Swapping side chains on a minibinder for a HIT domain protein

The starting design is a helical minibinder of 63 residues that rests mainly on its second and third helices. Its target is a HIT domain-containing protein from a viral metagenome, and the sequence used here may be just one domain of it.

Target: MSGITENIRGVIPSDFDKDHEPLNLKKCYSCNPRGTLKEHIISQTDHFVFNHDLFKRPLIIITSRIHYHTIHDIPDTVKLQLFEDIKMFVNFWNLNTNYQLMLNNGDSQTHHHFHIKMKINEQVANRMRRDHFTRINLQKNYNDN

Starting binder: MTDKEIDEKAIELILKSKTPTQFLHKFADVYPGYDSQRARLIWMFVGVMSNEEFNKLKERLKQ

Predicted structure:
């Protein structure tokens, strides 16, 4: 667990169980994103949030808005929405010819909130992160006015 | 397409949408894979909004 905590430095609250303990929803950072995690949100839909990777790998992290643990907990209609949301995202960002979806399930999960990793081209990820920084500044100016 | 034209279309689609999610779909249909920084910034700007924030934006745009 210490290696996982070090890999997600500052993201996982220190009081998280290292193993398969049932997650306290108030402490789930995916249910209640704050600070740095909230700043990494690219876009969100009714059921899913698309995030930049905190460690700047060429990954888009897709999390469910509802606290589902594994894909087996997700209703079929919400699973359909997952792929509709992915289709829209990849079409808008022009990713549809070069991405991978990776799902670690059950014991392979280190965070007990459903998520998928979308691996994309590194140069595209870098451009998206630059645009993201610009968008954060625009949002601050909008909120201050 | 100019930045002004992109902005005007975005405003039109925001006002026609009930939710940020509807806007994202409508805007993506107009600019699928469009390589414009302006369009990408608008998408993300609206795409992080709650429904309450989106409704407040719509009220500001009606003025």
């Amino acid at each position: 667990m210490s290696g996982i905590t070090e890999n997600i430095r500052g993201v996982i609250p220190s009081d998280f169980d290292k193993d398969h303990e049932p997650l306290n929803l108030k402490k789930c950072y995916s249910c209640n994103p704050r600070g740095t995690l909230k700043e990494h949100i690219i876009s969100q839909t009714d059921h899913f949030v698309f995030n930049h990777d905190l460690f700047k790998r060429p990954l888009i992290i897709i999390t469910s808005r509802i606290h589902y643990h594994t894909i087996h907990d997700i209703p079929d209609t919400v699973k359909l929405q997952l792929f509709e949301d992915i289709k829209m995202f990849v079409n808008f960002w022009n990713l549809n010819t070069n991405y991978q979806l990776m799902l670690n399930n059950g014991d392979s999960q280190t965070h007990h909130h459903f998520h998928i990793k979308m691996k994309i081209n590194e140069q595209v990820a870098n451009r998206m992160r630059r645009d993201h920084f610009t968008r954060i500044n625009l949002q601050k100016n909008y909120n201050d006015n | 397409m100019t930045d002004k034209e992109i902005d005007e279309k975005a405003i039109e689609l925001i006002l026609k949408s009930k939710t940020p999610t509807q806007f994202l779909h409508k805007f993506a249909d107009v600019y699928p894979g469009y390589d414009s920084q302006r369009a990408r910034l608008i998408w993300m700007f609206v795409g992080v909004m709650s429904n309450e924030e989106f409704n407040k934006l719509k009220e500001r745009l009606k003025q």

The binder's second helix lies across the target's Met88 and Phe92. Its third runs past the target's Trp93, Asp131 and Arg135, then forms backbone hydrogen bonds with a target strand at Gln44. The fourth helix leans on the target's Tyr142.

All structures and binding changes here are computed, with nothing measured at the bench. Each step starts from the best design so far, called the reference, and is compared with it.

We begin by swapping glycine 47 to proline. This glycine, near the end of the third helix, shares a backbone hydrogen bond with the target's Gln44. The swap appears to impair predicted binding severely, and no reliable pose emerges. Proline has no amide hydrogen to donate and fits poorly late in a helix, so it probably disrupts the backbone pairing.

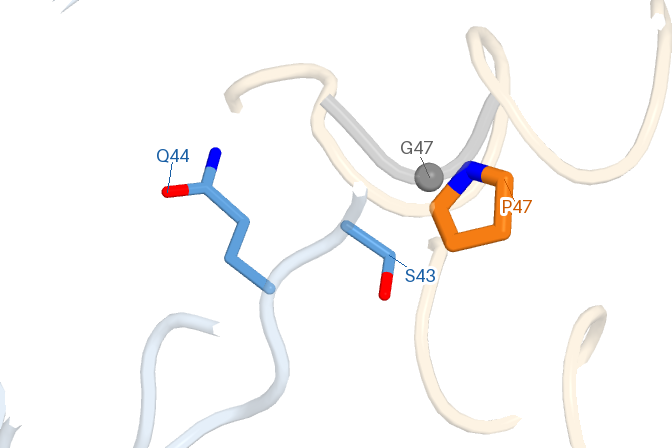
Glycine 47 to proline, overlaid on the reference pose near Ser43 and Gln44, with the old residue in gray, the new one in orange and the target's residues in blue. The close-ups each come from a single predicted structure, whose polar contacts are dashed; the text follows the consensus of the predictions, so the two can differ.

Methionine 44, on the same helix, nestles among the target's Ile42, Trp93, Asp131, His132 and Arg135. If we swap it to aspartate, what we see is far looser predicted binding. The binder no longer settles into a clear position, likely because a short, charged side chain cannot fill the methionine's space and would sit near the target's negative Asp131.

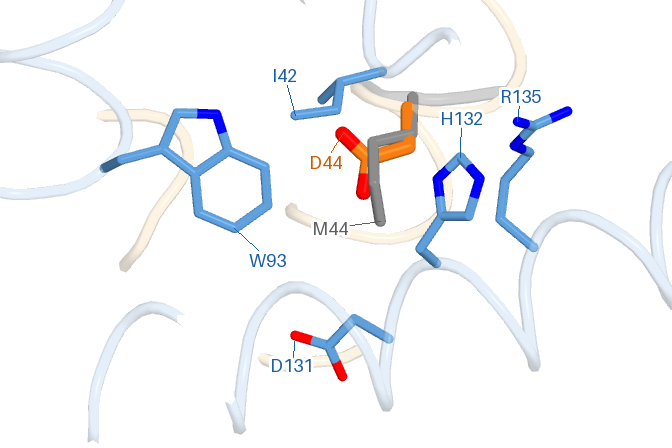
Methionine 44 to aspartate, overlaid on the reference pose among the target's Ile42, Trp93, Asp131, His132 and Arg135.

The next step pairs tryptophan 43 to valine with phenylalanine 45 to tryptophan. In the reference, the tryptophan lies against the target's Met88, Phe92 and Trp93, and the phenylalanine against its Gln139 and Tyr142. The pair leaves the modelled hold on the target much looser, without a dependable pose. Valine may be too small or the new tryptophan too bulky, but the effects cannot be separated.

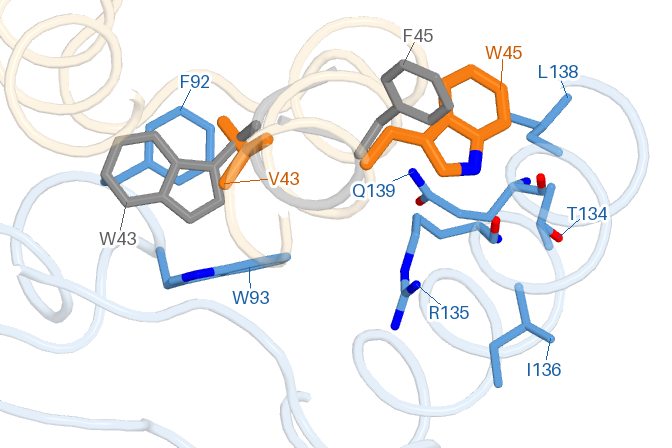
Tryptophan 43 to valine and phenylalanine 45 to tryptophan, overlaid on the reference pose by the target's Phe92, Trp93, Arg135 and Gln139.

Glycine 33 sits in the loop after the second helix, bonded backbone to backbone with the target's Asn91. Swapping it to tyrosine appears detrimental to predicted binding. The tyrosine meets the target's Asn94 and the binder shifts, picking up contacts with the target's Ile4 and Thr5. Meanwhile binder Gln37 loses its hydrogen bond to target Asp131, and binder Phe45 loses its bond to target Gln139 and its packing against Tyr142. The new contacts seem not to repay those losses.

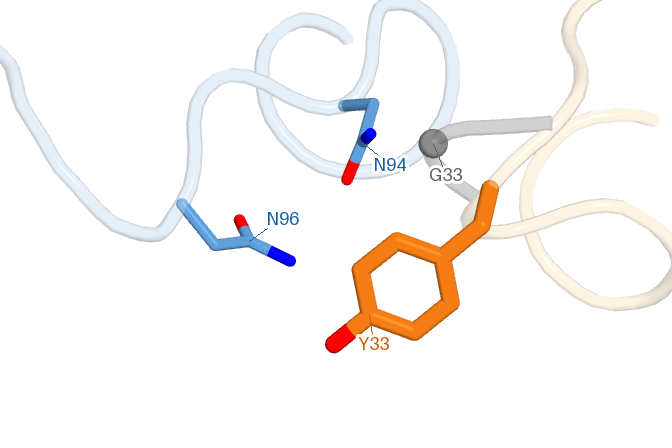
Glycine 33 to tyrosine near the target's Asn94 and Asn96, with the old binder overlaid on the new pose.

Arginine 40, on the third helix, rests against the target's Trp93 and forms a salt bridge with its Asp131, close to the like charge of its Arg127. Where this arginine becomes phenylalanine, predicted affinity drops sharply and the pose is uncertain. A ring could offer packing, but it cannot replace the salt bridge, which may be the important loss.

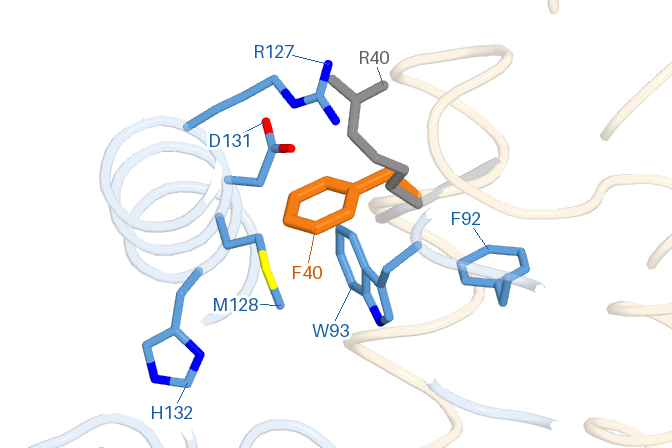
Arginine 40 to phenylalanine, overlaid on the reference pose by the target's Trp93, Arg127 and Asp131.

Now we take phenylalanine 27 to arginine and tyrosine 34 to tryptophan. The first presses on the target's Phe92 from the second helix, while the second only grazes it from the loop. Together the swaps appear to impair modelled binding greatly, leaving no trustworthy pose. A charge against a hydrophobic ring is a plausible cause, though the larger loop residue may contribute.

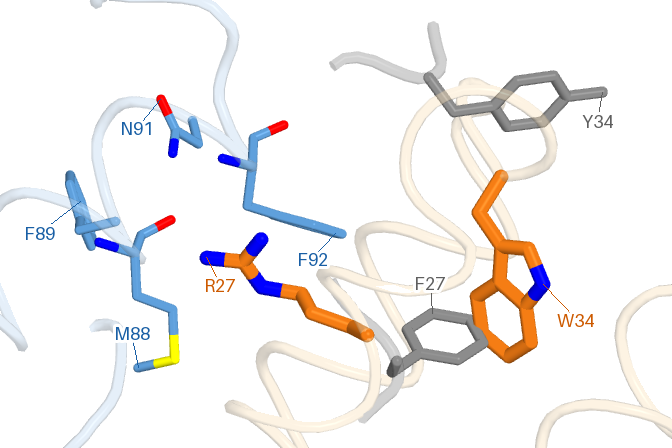
Phenylalanine 27 to arginine and tyrosine 34 to tryptophan, overlaid on the reference pose by the target's Met88 and Phe92.

Threonine 21, early in the second helix, touches the target's Thr45 and hydrogen bonds to both the backbone and side chain of its Asp46. If we introduce lysine here, we see much looser predicted binding and no settled placement. Lysine beside aspartate sounds attractive, but its long chain probably cannot reproduce threonine's close hydrogen bonds.

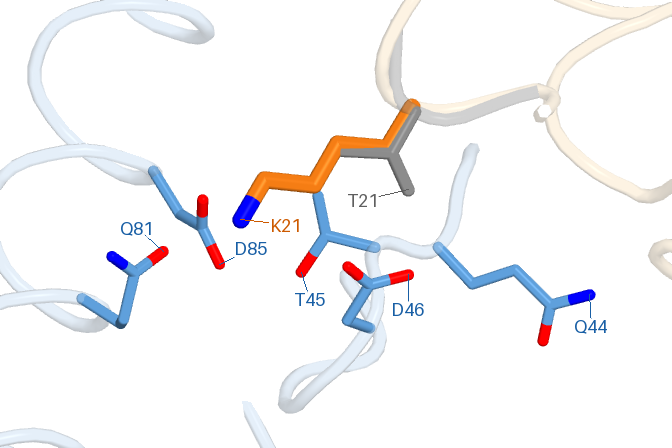
Threonine 21 to lysine, overlaid on the reference pose by the target's Thr45 and Asp46.

One turn along, histidine 25 lies against the target's Met88. Swapping it to isoleucine leaves the predicted hold about as it was. Isoleucine keeps that contact, and binder Trp43 gains a hydrogen bond to target Ser43. Either side chain seems able to supply the packing, and with no clear gain the starting design remains the reference.

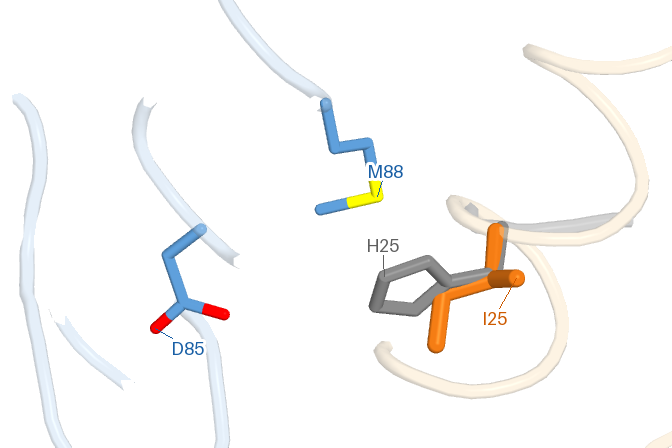
Histidine 25 to isoleucine beside the target's Asp85 and Met88.

Another turn along, alanine 28 touches the target's Phe92. Swapping it to glutamate appears highly detrimental to computed binding, and the binder cannot be placed with confidence. There is likely too little room, and too little water, for a larger charged group on this hydrophobic patch.

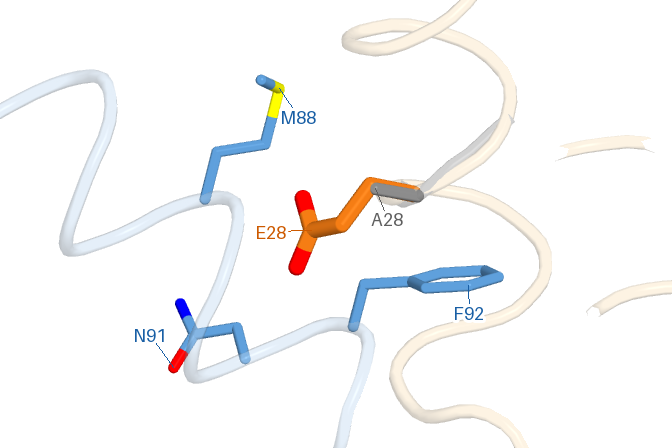
Alanine 28 to glutamate, overlaid on the reference pose by the target's Met88, Asn91 and Phe92.

Glycine 33 to leucine and methionine 44 to threonine come together, altering both the loop that bonds to the target's Asn91 and the side chain tucked by its Trp93 and His132. Where both are made, predicted affinity falls steeply and no clear pose remains. Threonine, like aspartate, may underfill the methionine's space, but the leucine could also be responsible.

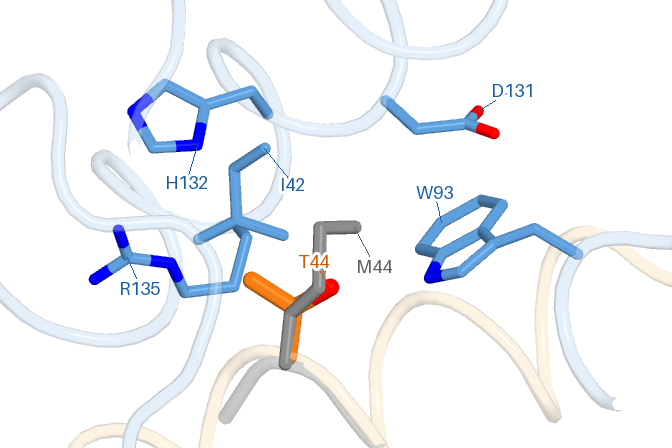
Methionine 44 to threonine, overlaid on the reference pose among the target's Ile42, Trp93, His132 and Arg135.

Glycine 33 to leucine returns, this time with methionine 49 to asparagine, at a loop position whose backbone bonds to the target's Gln44. This pair appears to impair predicted binding heavily, and its pose is unresolved. Every variant replacing binder Gly33 has fared worse, which suggests that the loop needs glycine's small size or flexibility, although leucine is never tested alone.

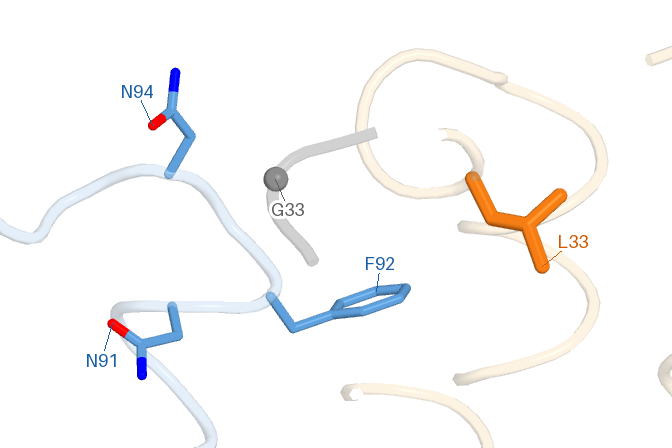
Glycine 33 to leucine, overlaid on the reference pose by the target's Asn91, Phe92 and Asn94.

Leucine 24, on the second helix, sits against the target's Met88. If we swap it to phenylalanine, the prediction is far looser binding, with no convincing pose. Both residues are hydrophobic, so the likely problem is shape, with a broad, rigid ring failing to fit where leucine does.

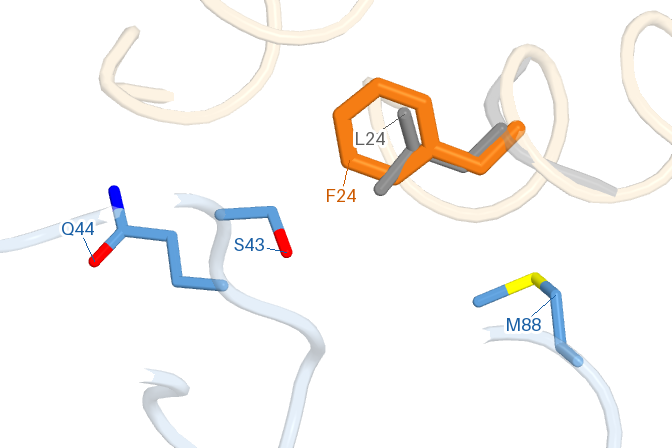
Leucine 24 to phenylalanine, overlaid on the reference pose by the target's Ser43, Gln44 and Met88.

Arginine 40 to aspartate reverses the charge that pairs with the target's Asp131. It leaves the computed hold much looser than the reference's, and the binder's position is in doubt. Both replacements tried here remove a long, positive side chain, which supports a role for the salt bridge. Aspartate may add repulsion as well.

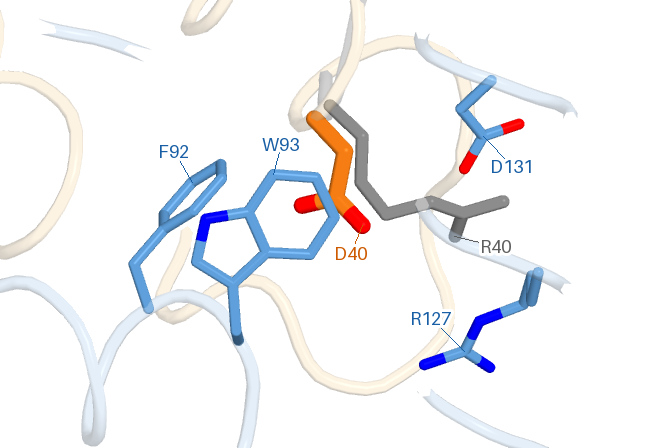
Arginine 40 to aspartate, overlaid on the reference pose by the target's Trp93, Arg127 and Asp131.

The next step combines tyrosine 31 to phenylalanine with arginine 60 to lysine. The tyrosine, in the loop, just brushes the target's Phe92, while the arginine, on the fourth helix, rests on its Tyr142. The pair appears beneficial to predicted binding, and both swaps enter the reference.

Binder Phe31 and Lys60 make only glancing contact with those same partners. Elsewhere, binder Gly33 gains a backbone hydrogen bond with target Phe92, and binder Asp35 loses its salt bridge to target Arg127. The loop may be seating better, but the contacts give no clear explanation, and neither swap can take the credit alone.

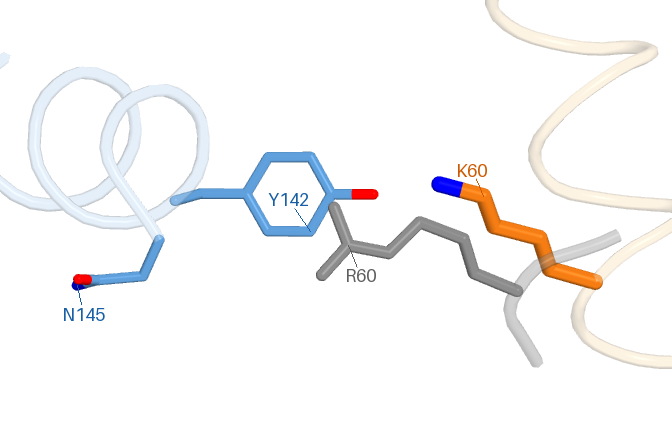
Arginine 60 to lysine near the target's Tyr142 and Asn145.

From this new reference we take leucine 24 to isoleucine and leucine 41 to glutamine. The first leucine meets the target's Met88, and the second lies along its Thr134, Arg135 and Leu138. With both swaps made, expected affinity plunges and no firm pose is found. Isoleucine branches closer to the backbone and glutamine makes a hydrophobic contact polar, so either could spoil the fit.

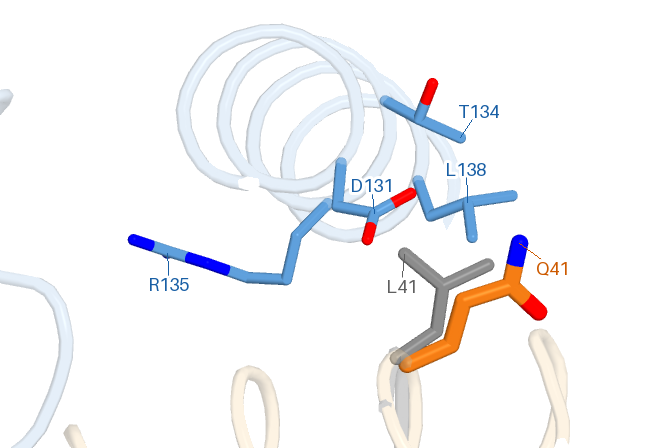
Leucine 41 to glutamine, overlaid on the reference pose by the target's Thr134, Arg135 and Leu138.

In the reference, tryptophan 43 now touches the target's Ser43, Met88, Phe89, Phe92 and Trp93. Swapping it to phenylalanine appears to improve predicted binding, and this design becomes the reference. The smaller ring keeps all those partners, while binder Arg40 gains packing against target Arg127. Phenylalanine may fit this aromatic cluster more comfortably, while retaining a ring that the valine in the earlier paired swap lacks.

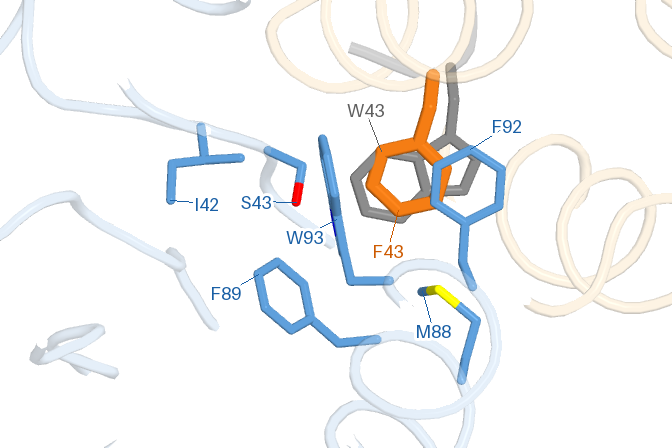
Tryptophan 43 to phenylalanine among the target's Ser43, Met88, Phe89, Phe92 and Trp93.

Proline 32, in the loop, only skims the target's Asn91 and Phe92. If we introduce valine, we see looser predicted binding, so the proline stays. Valine itself just brushes target Asn91. Binder Phe31 and Ala39 gain packing against target Phe92, but binder Gly33 trades its backbone bonds with target Asn91 and Phe92 for a bond to Asn94. Proline's rigidity probably holds its neighbor in position.

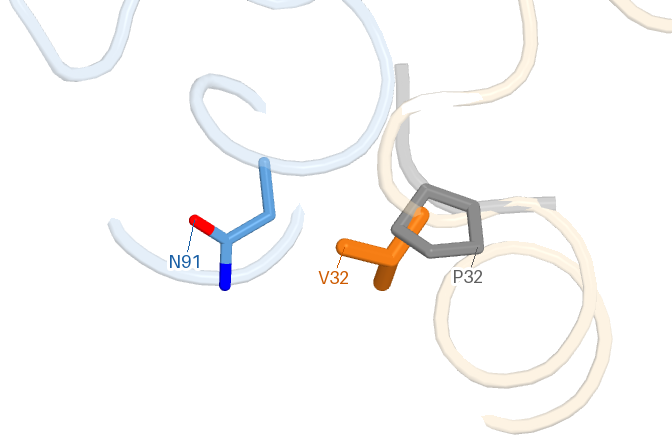
Proline 32 to valine beside the target's Asn91.

The best design overall carries tyrosine 31 to phenylalanine, tryptophan 43 to phenylalanine and arginine 60 to lysine. It is predicted to bind far better than the start, with a confidently modelled interface.

Final binder: MTDKEIDEKAIELILKSKTPTQFLHKFADVFPGYDSQRARLIFMFVGVMSNEEFNKLKEKLKQ

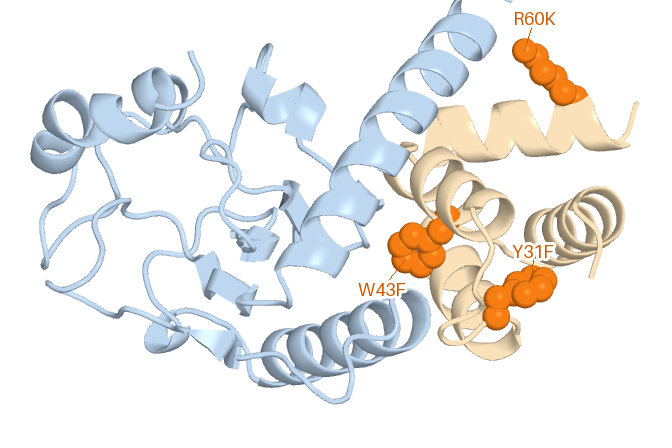
The whole final complex, with the target in pale blue, the binder in pale orange and the side chains that differ from the start as orange spheres.

Against this target, the predictions favor a closely fitted hydrophobic center over its Met88, Phe92 and Trp93. On the binder, that means phenylalanine in preference to tryptophan at 43, a long nonpolar methionine at 44, leucine at 24 and a small alanine at 28. Binder Phe27, Leu41 and Phe45 also look worth keeping, though they are changed only in pairs. Position 25 accepts either histidine or isoleucine.

Around that center, the predictions favor precise polar contacts: binder Thr21 with target Asp46, binder Arg40 with target Asp131, and the backbone of binder Gly47 with target Gln44. They also favor keeping the binder's Pro32 and Gly33 in the loop, and taking Phe31 and Lys60 as a pair. They disfavor new charges in the hydrophobic center, extra bulk at 24 or 33, proline at 47, and swaps that gain scattered contacts at the cost of established hydrogen bonds.